A nanobody against a Saprospiraceae fibronectin type III domain

The site on this fibronectin type III domain-containing protein, from a Saprospiraceae bacterium, poses a problem of mixed chemistry. Its loops and strands set nonpolar side chains among charged ones, so a binder must cover the former without leaving the latter buried and unpaired. All structures and binding outcomes here come from computation rather than measurement.

Target: MKQFIIILLCSMHLNAWSIDPPKNVTAVEVTTTTALIIWDEVDQYCNYLLRYRIRISPGVYAEWEPWQNYNGGQFNSHLFENLEPATFYQYEIFTSIRKENSQIVTNWFETK

Starting nanobody: EVQLVESGGGLVQAGGSLRLSCVASGIIVSERTLAWYRQPPGNERDWVATILGRRTYYADSVKGRFTVSRDNAKNTLYLQMNSLEPEDTATYYCWDDKSEIWGQGTLVTVSS

Computed backbone of the complex, before any changes:
């Protein structure tokens, strides 16, 4: 009952018939092996899916790591762990509800 | 100042082996993402291999035949090339990701 209502409230935010992507996505508290990704606080539950890949060289990327599913719209952060130091990463995030996906937001960070 | 000096190129018969060296100064090889590129005569520079932390990555065309490694005591990057083919003929360059500095190149010629 509560999960169904939360999902409906998230969907009702979409008068344009699409799910909004996460806003103001950025990496903070980047260490040698971790990066905390944050985005704007939400007042409803949606799923967030995130993944990353290493930039091996300019124009050359490793395979994407598997999608990490982060449940709960009241939490607006996700920690990437076990990263390589001094390494350029590309990452992606989108919101998802009932198999409907927002546009993907892409950004970058470099570990220390 | 960052300097990268390649050596070990030469003429070799198809099926043969060569080891290229890239001696670095101004950087610590163990702390850097380093790569090998090659430029076939009259063509663009192509990515060959990257060493990043404890990971190595290879272009599909060289996977299984080439091995990138480093010797931290000698501050040197290596490219071991086995089962060489005429299409491996190129000038090979060492590259440091952070500084974006190239070496001068070393020519490898593989005869049929």
């Amino acid at each position: 009952m509560k999960q169904f209502i939360i999902i409906l409230l998230c969907s009702m935010h979409l008068n344009a018939w699409s799910i909004d992507p996460p806003k103001n996505v950025t990496a903070v508290e980047v260490t040698t092996t971790t990066a905390l990704i944050i985005w704007d606080e939400v007042d409803q539950y949606c799923n967030y899916l995130l993944r990353y890949r290493i930039r091996i060289s300019p124009g050359v990327y490793a395979e994407w790591e598997p999608w990490q599913n982060y449940n709960g719209g009241q939490f607006n952060s996700h920690l990437f762990e076990n990263l390589e130091p001094a390494t350029f990463y590309q990452y992606e995030i989108f919101t998802s509800i009932r198999k409907e996906n927002s546009q993907i937001v892409t950004n970058w960070f470099e570990t220390k | 100042e960052v300097q990268l000096v390649e050596s070990g190129g030469g003429l070799v018969q198809a099926g043969g082996s060569l080891r290229l060296s890239c001696v670095a100064s101004g950087i610590i090889v163990s702390e850097r993402t380093l790569a090998w590129y090659r430029q076939p005569p009259g063509n663009e520079r192509d990515w060959v291999a990257t060493i990043l932390g404890r990971r190595t990555y290879y272009a599909d065309s060289v996977k299984g035949r080439f091995t990138v490694s480093r010797d931290n005591a000698k501050n040197t990057l290596y490219l071991q090339m086995n089962s060489l083919e005429p299409e491996d003929t190129a000038t090979y360059y060492c590259w440091d990701d952070k500084s974006e500095i190239w070496g001068q190149g070393t020519l490898v010629t593989v005869s049929s």

Numbering runs sequentially along each chain, not by an antibody scheme. Each variant is built from the template, the best design so far, and compared with it.

1. K98R changes a CDR3 lysine that has no steady hold on the target. The variant is predicted to bind neither more strongly nor more weakly. Arg98 forms a salt bridge with target Glu110, while binder Leu52 loses target Ile54, which may offset the gain. The template stands.

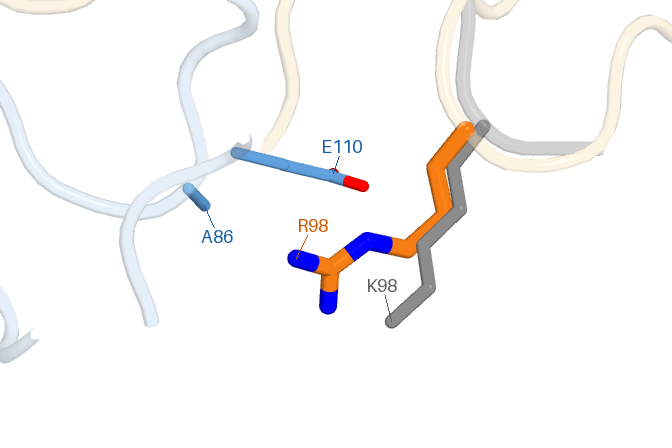
K98R beside target Ala86 and Glu110, with the old side chain gray, the new one orange and target residues blue. Dashes in these pictures mark polar contacts in a single prediction; the text counts only contacts that most of the models share.

2. W95Y replaces the CDR3 tryptophan lying against target Pro58. Predicted binding decreases. No reliable pose emerges; the broad indole probably covers the proline better than a smaller, more polar phenol can.

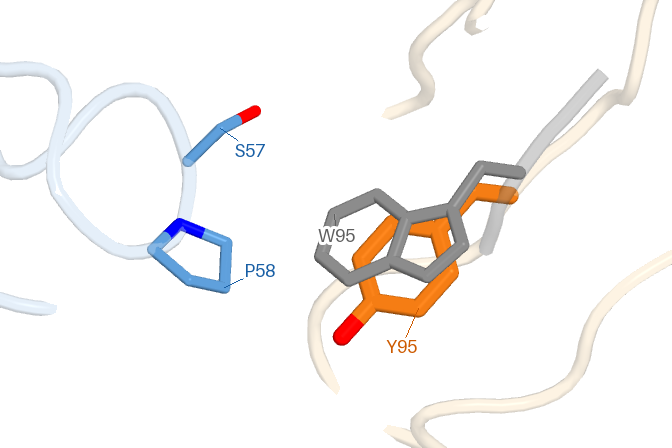
W95Y with target Ser57 and Pro58.

3. W95Y/D97Y repeats that swap and also replaces the CDR3 aspartate paired with target Arg55. Together they push predicted binding far downward. The complex again cannot be placed reliably, and the steeper fall than with W95Y alone suggests that the salt bridge matters.

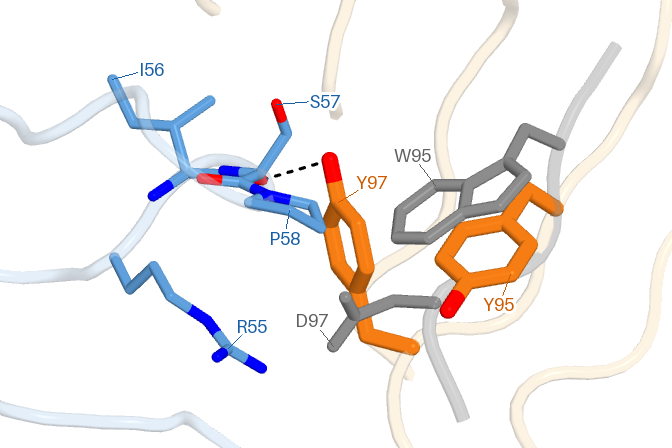
W95Y/D97Y with target Arg55, Ile56, Ser57 and Pro58.

4. L52K puts a charge in CDR2, where leucine touches target Ile54, Glu84 and Thr87. The computed verdict is strongly detrimental. There is no dependable pose to inspect, but any attraction to Glu84 presumably fails to repay the lost nonpolar fit.

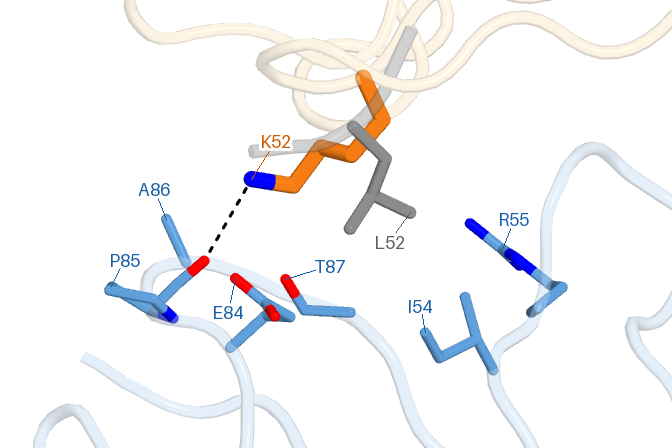
L52K with target Ile54, Glu84 and Thr87.

5. G53P/K98R combines a swap at a CDR2 glycine that grazes target Glu84 with the earlier swap at the unengaged Lys98. This variant is predicted to be the stronger binder and becomes the template. Pro53 rests on target Pro85, and Arg98 pairs with target Glu110. Binder Thr33 also gains a hydrogen bond to the target's Ala86 backbone, and binder Asp97 meets target Phe88. Since K98R alone made no difference, the proline probably contributes, though perhaps only alongside the arginine.

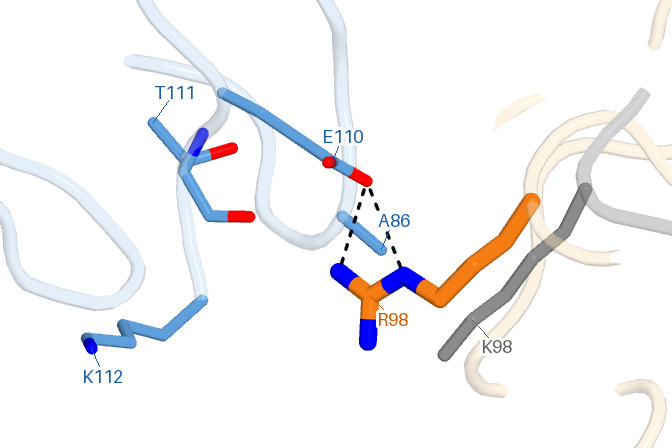
The K98R swap of this pair, with target Ala86, Glu110, Thr111 and Lys112.

6. D97A/R98L removes the CDR3 charges that pair with target Arg55 and Glu110, respectively. Computed binding shows a large decrease. No trustworthy pose remains, plausibly because nonpolar side chains leave both target charges without partners, but the two swaps cannot be separated here.

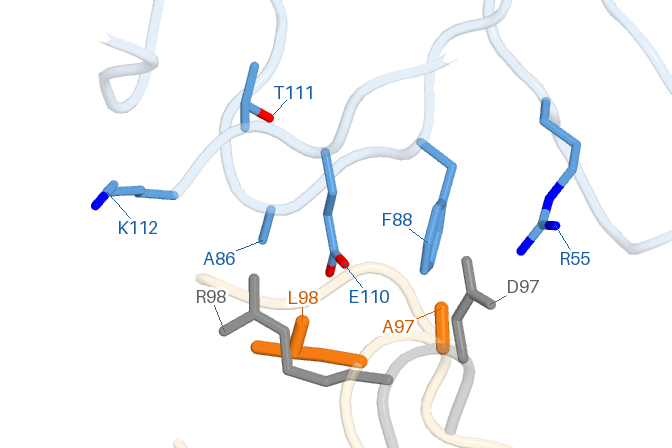
D97A/R98L with target Arg55, Phe88 and Glu110.

7. Y57F takes the hydroxyl off a CDR2 ring that sits against target Ile56 and Ala62. This leaves predicted binding about where it was. Phe57 keeps both contacts and adds target Ile54, so the ring seems to do the work. The template retains tyrosine.

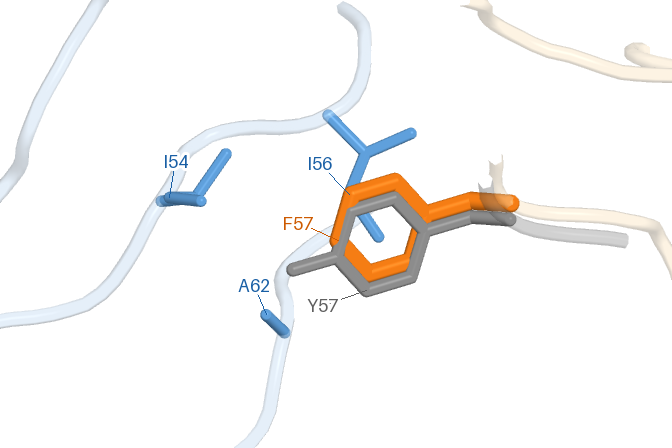
Y57F with target Ile54, Ile56 and Ala62.

8. R54H replaces a CDR2 arginine that lies on target Glu84 and Pro85 and hydrogen-bonds to the target's Leu83 backbone. The swap is predicted to be beneficial and is carried forward. His54 keeps the packing and trades the Leu83 bond for hydrogen bonds to Glu84, one through its own backbone. The compact ring may settle more easily against this loop.

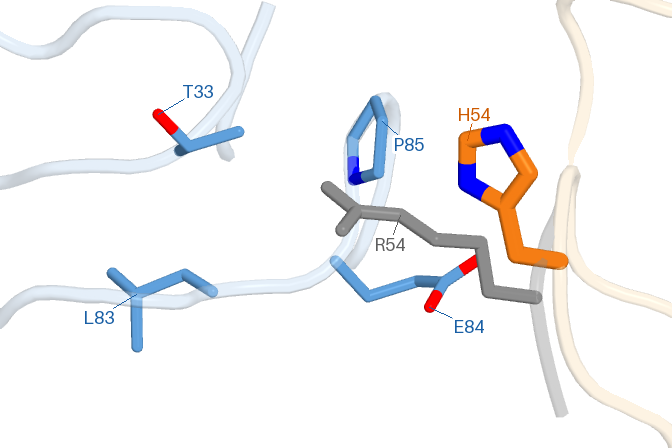
R54H with target Leu83, Glu84 and Pro85.

9. T50I alters a CDR2 threonine that touches target Ile56 and hydrogen-bonds to both its backbone and target Ser57. The variant is expected to bind far more weakly. Its pose is uncertain, but isoleucine is bulkier and has no hydroxyl to make those bonds.

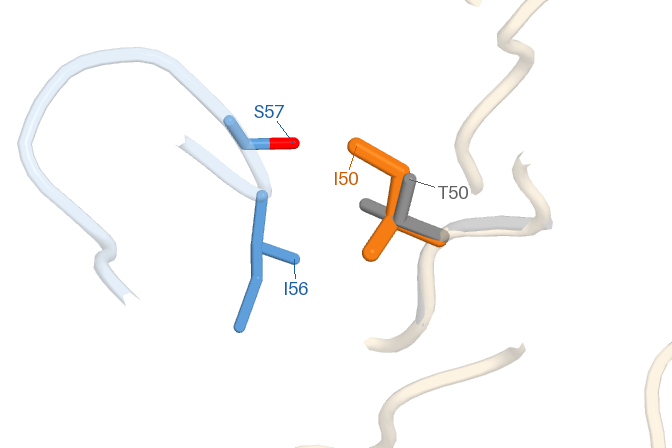
T50I with target Ile56 and Ser57, the variant laid onto the earlier design's pose.

10. R98S shortens the arginine that lies along target Glu110 and pairs with its charge. Modelled binding drops. Ser98 still hydrogen-bonds to Glu110, apparently a poor substitute for the salt bridge and packing. Arginine thus earns its place in this template, despite its indifferent showing in the starting design.

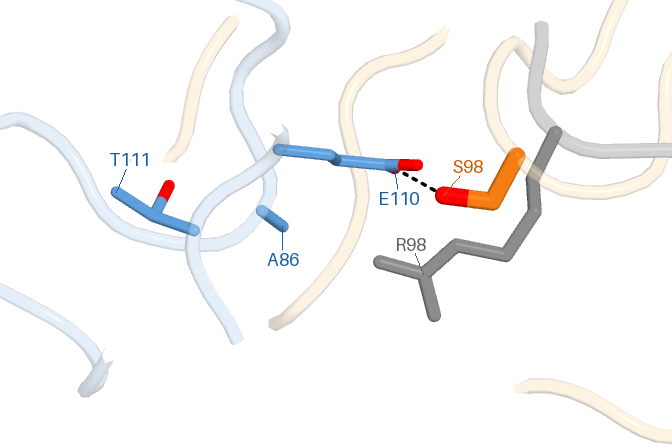
R98S with target Ala86, Glu110 and Thr111.

11. L52A trims the leucine that meets target Ile54, Glu84 and Thr87. This sends predicted binding sharply down. The model finds no convincing pose, and a lone methyl group probably leaves a gap against Ile54.

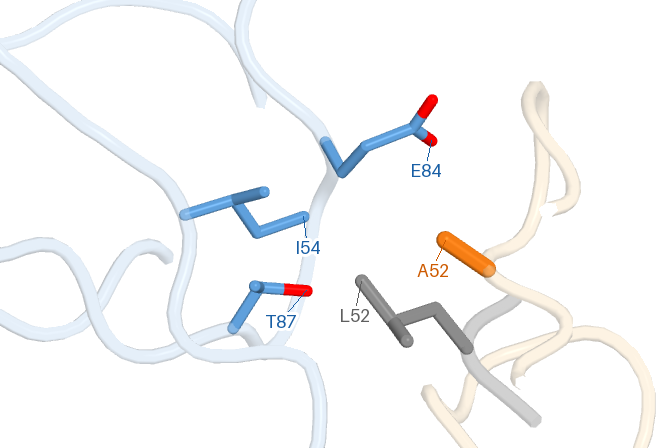
L52A with target Ile54, Glu84 and Thr87.

12. D97F puts an aromatic ring in place of the aspartate that pairs with target Arg55 and touches target Phe88. It is computed to be highly detrimental. Phe97 lies against target Ile56, Ser57 and Phe88, but the salt bridge is gone, as is binder Thr50's bond to Ser57. Extra packing apparently cannot replace these polar interactions.

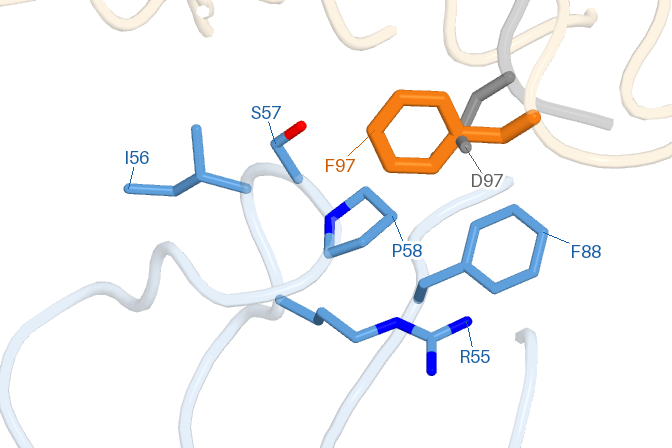
D97F with target Arg55, Ile56, Ser57 and Phe88.

13. T50D offers a carboxylate where threonine bonds to the target's Ile56 backbone and Ser57. The variant is predicted to be much the weaker binder. Asp50 still touches Ile56 and bonds to Ser57, but the backbone bond disappears, and binder Tyr57 loses target Ala62. Taken with T50I, this suggests a need for a small, neutral side chain that can donate a hydrogen bond.

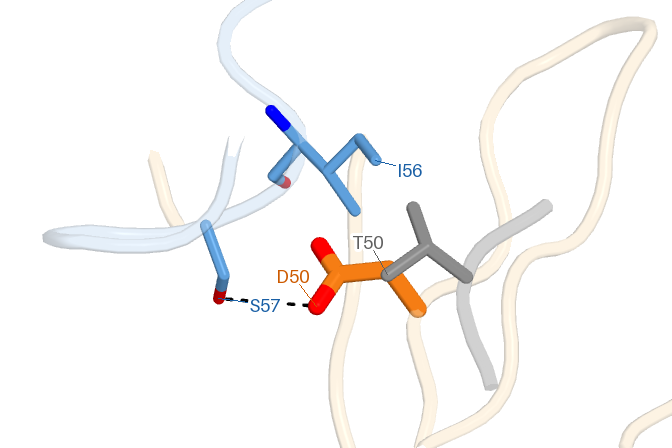
T50D with target Ile56 and Ser57.

14. T33S removes a methyl group from the CDR1 threonine bonded to the target's Ala86 backbone. Predicted binding rises greatly, and this variant becomes the template. Ser33 only brushes target Ile56 and Ala86, while binder Pro53 gains target Glu84 and binder Leu52 loses target Thr87. These contacts do not explain the gain; perhaps the smaller residue lets its neighbors seat better.

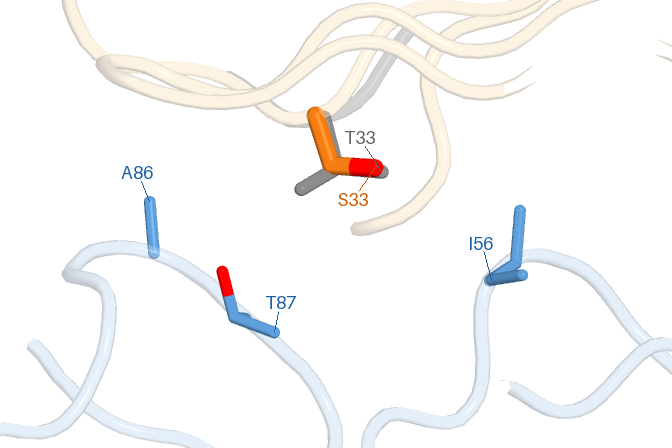
T33S with target Ile56, Ala86 and Thr87.

15. S33N/R98G enlarges that lightly touching serine and removes the arginine that holds target Glu110 and the target's Thr111 backbone. The pair drives computed binding steeply downward. Asn33 hydrogen-bonds to the target's Ala86 backbone and Thr87, but Gly98 holds nothing steadily, and binder Thr50 loses its bond to the target's Ile56 backbone. Losing arginine probably hurts, as with R98S; asparagine's share is unknown.

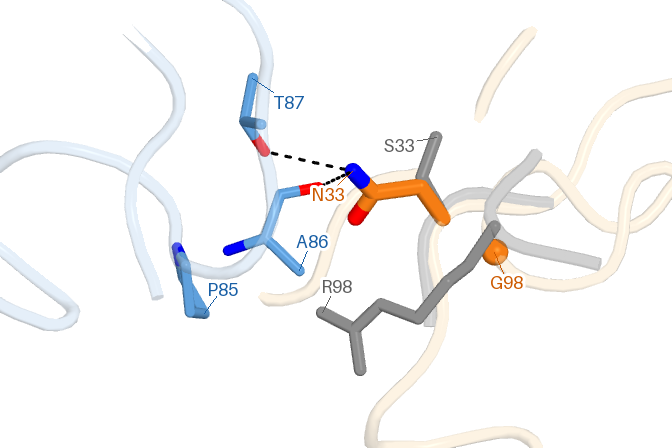
S33N/R98G with target Pro85, Ala86 and Thr87, the old binder laid onto the new pose.

16. L52K/H54R replaces the leucine on target Ile54 and Glu84 and the histidine on target Glu84 and Pro85. The predicted effect is detrimental. Lys52 finds a place this time, bonding to the target's Ile56 backbone and Thr87 but leaving Ile54, and Arg54 regains the target's Leu83 backbone. Binder Tyr37 and Trp47 lose target Ser57, and binder Thr50 its bond to the Ile56 backbone. Each new residue fared worse than the one it replaces in earlier templates, so either could be responsible.

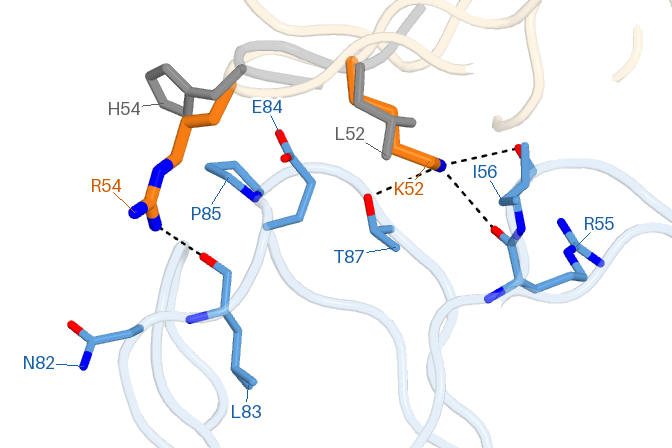
L52K/H54R with target Ile56, Leu83, Glu84, Pro85 and Thr87.

17. L52Y brings a larger ring to the leucine's spot against target Ile54 and Glu84. The variant is modelled as a far weaker binder. Tyr52 keeps both contacts and adds target Thr87, and binder Arg55 gains a salt bridge with target Glu65. However, binder Thr50 loses both hydrogen bonds, suggesting that the bulk pries the neighboring interface apart.

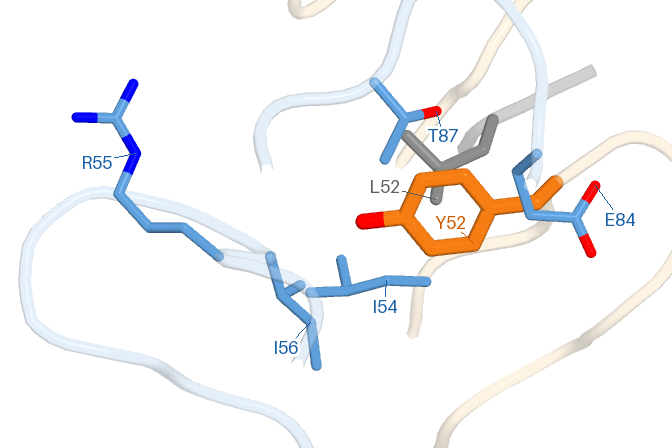
L52Y with target Ile54, Glu84 and Thr87.

18. P53V replaces the proline resting on target Glu84 and Pro85. Predicted binding is essentially unchanged. Val53 still covers Pro85, and its backbone hydrogen-bonds to Glu84, so a compact nonpolar side chain may matter more than proline's rigidity. The template keeps proline.

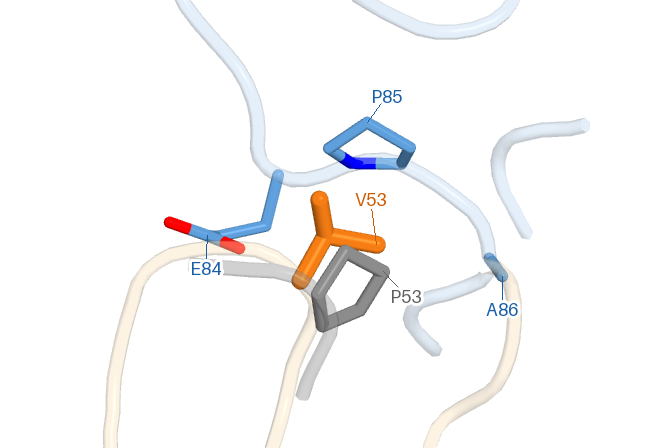
P53V with target Glu84, Pro85 and Ala86.

19. L52F/Y57K changes both the leucine on target Ile54 and Glu84 and the tyrosine on target Ile56 and Ala62. This pulls predicted binding far down. The pose shifts: Phe52 adds Ile56, while Lys57 leaves it and pairs with target Glu65. Binder Thr50 loses Ile56, and binder Asp60 comes close to the like-charged target Glu63. Either swap could cause the displacement.

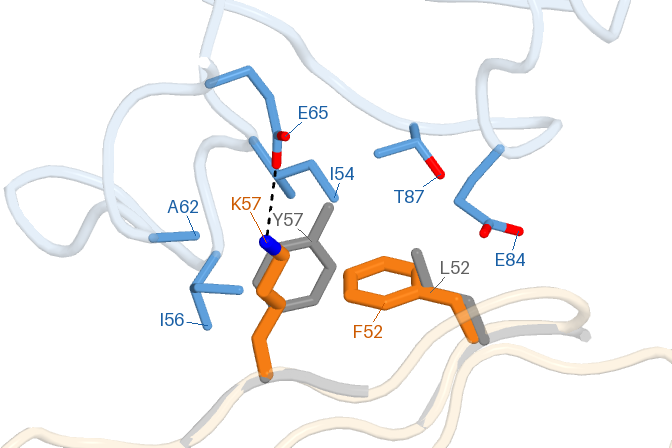
L52F/Y57K with target Ile54, Ile56, Ala62, Glu65 and Glu84, the old binder laid onto the new pose.

The best design is variant 14, carrying T33S/G53P/R54H/K98R. Its interface is modelled with confidence, and it is predicted to bind far better than the starting nanobody.

Final nanobody: EVQLVESGGGLVQAGGSLRLSCVASGIIVSERSLAWYRQPPGNERDWVATILPHRTYYADSVKGRFTVSRDNAKNTLYLQMNSLEPEDTATYYCWDDRSEIWGQGTLVTVSS

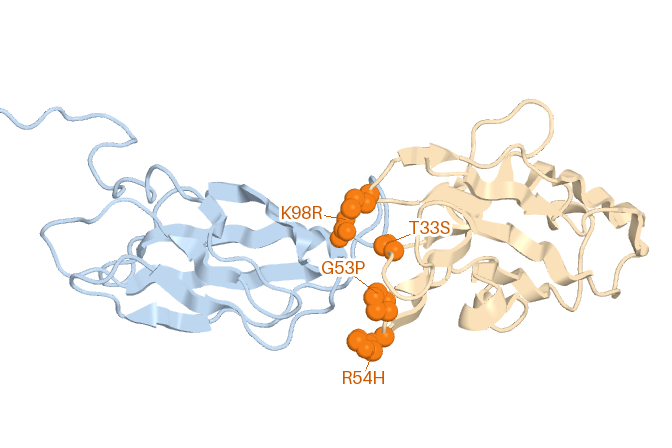
The final complex, with the target pale blue, the binder pale orange and side chains that differ from the start as orange spheres.

The predictions favor a binder that grips the target's loop from Arg55 to Pro58. Binder Thr50 supplies a small, neutral hydroxyl for the Ile56 backbone and Ser57, supported by framework Tyr37 and Trp47. Binder Trp95 covers Pro58, and tyrosine or phenylalanine at binder position 57 covers Ile56 and Ala62.

Against target Ile54, Glu84 and Pro85, they favor leucine at binder position 52, proline or valine at 53 and histidine at 54, with binder Arg55 paired to Glu84. CDR3 should match the target's charges, with Asp97 for Arg55 and Arg98 for Glu110, and binder position 33 does better as serine than as threonine.

They disfavor removing those CDR3 charges, shrinking Trp95, replacing the Thr50 hydroxyl, and putting a tiny, charged or aromatic residue at 52. New contacts generally bring no predicted benefit when they cost the hydrogen bonds to target Ile56 and Ser57.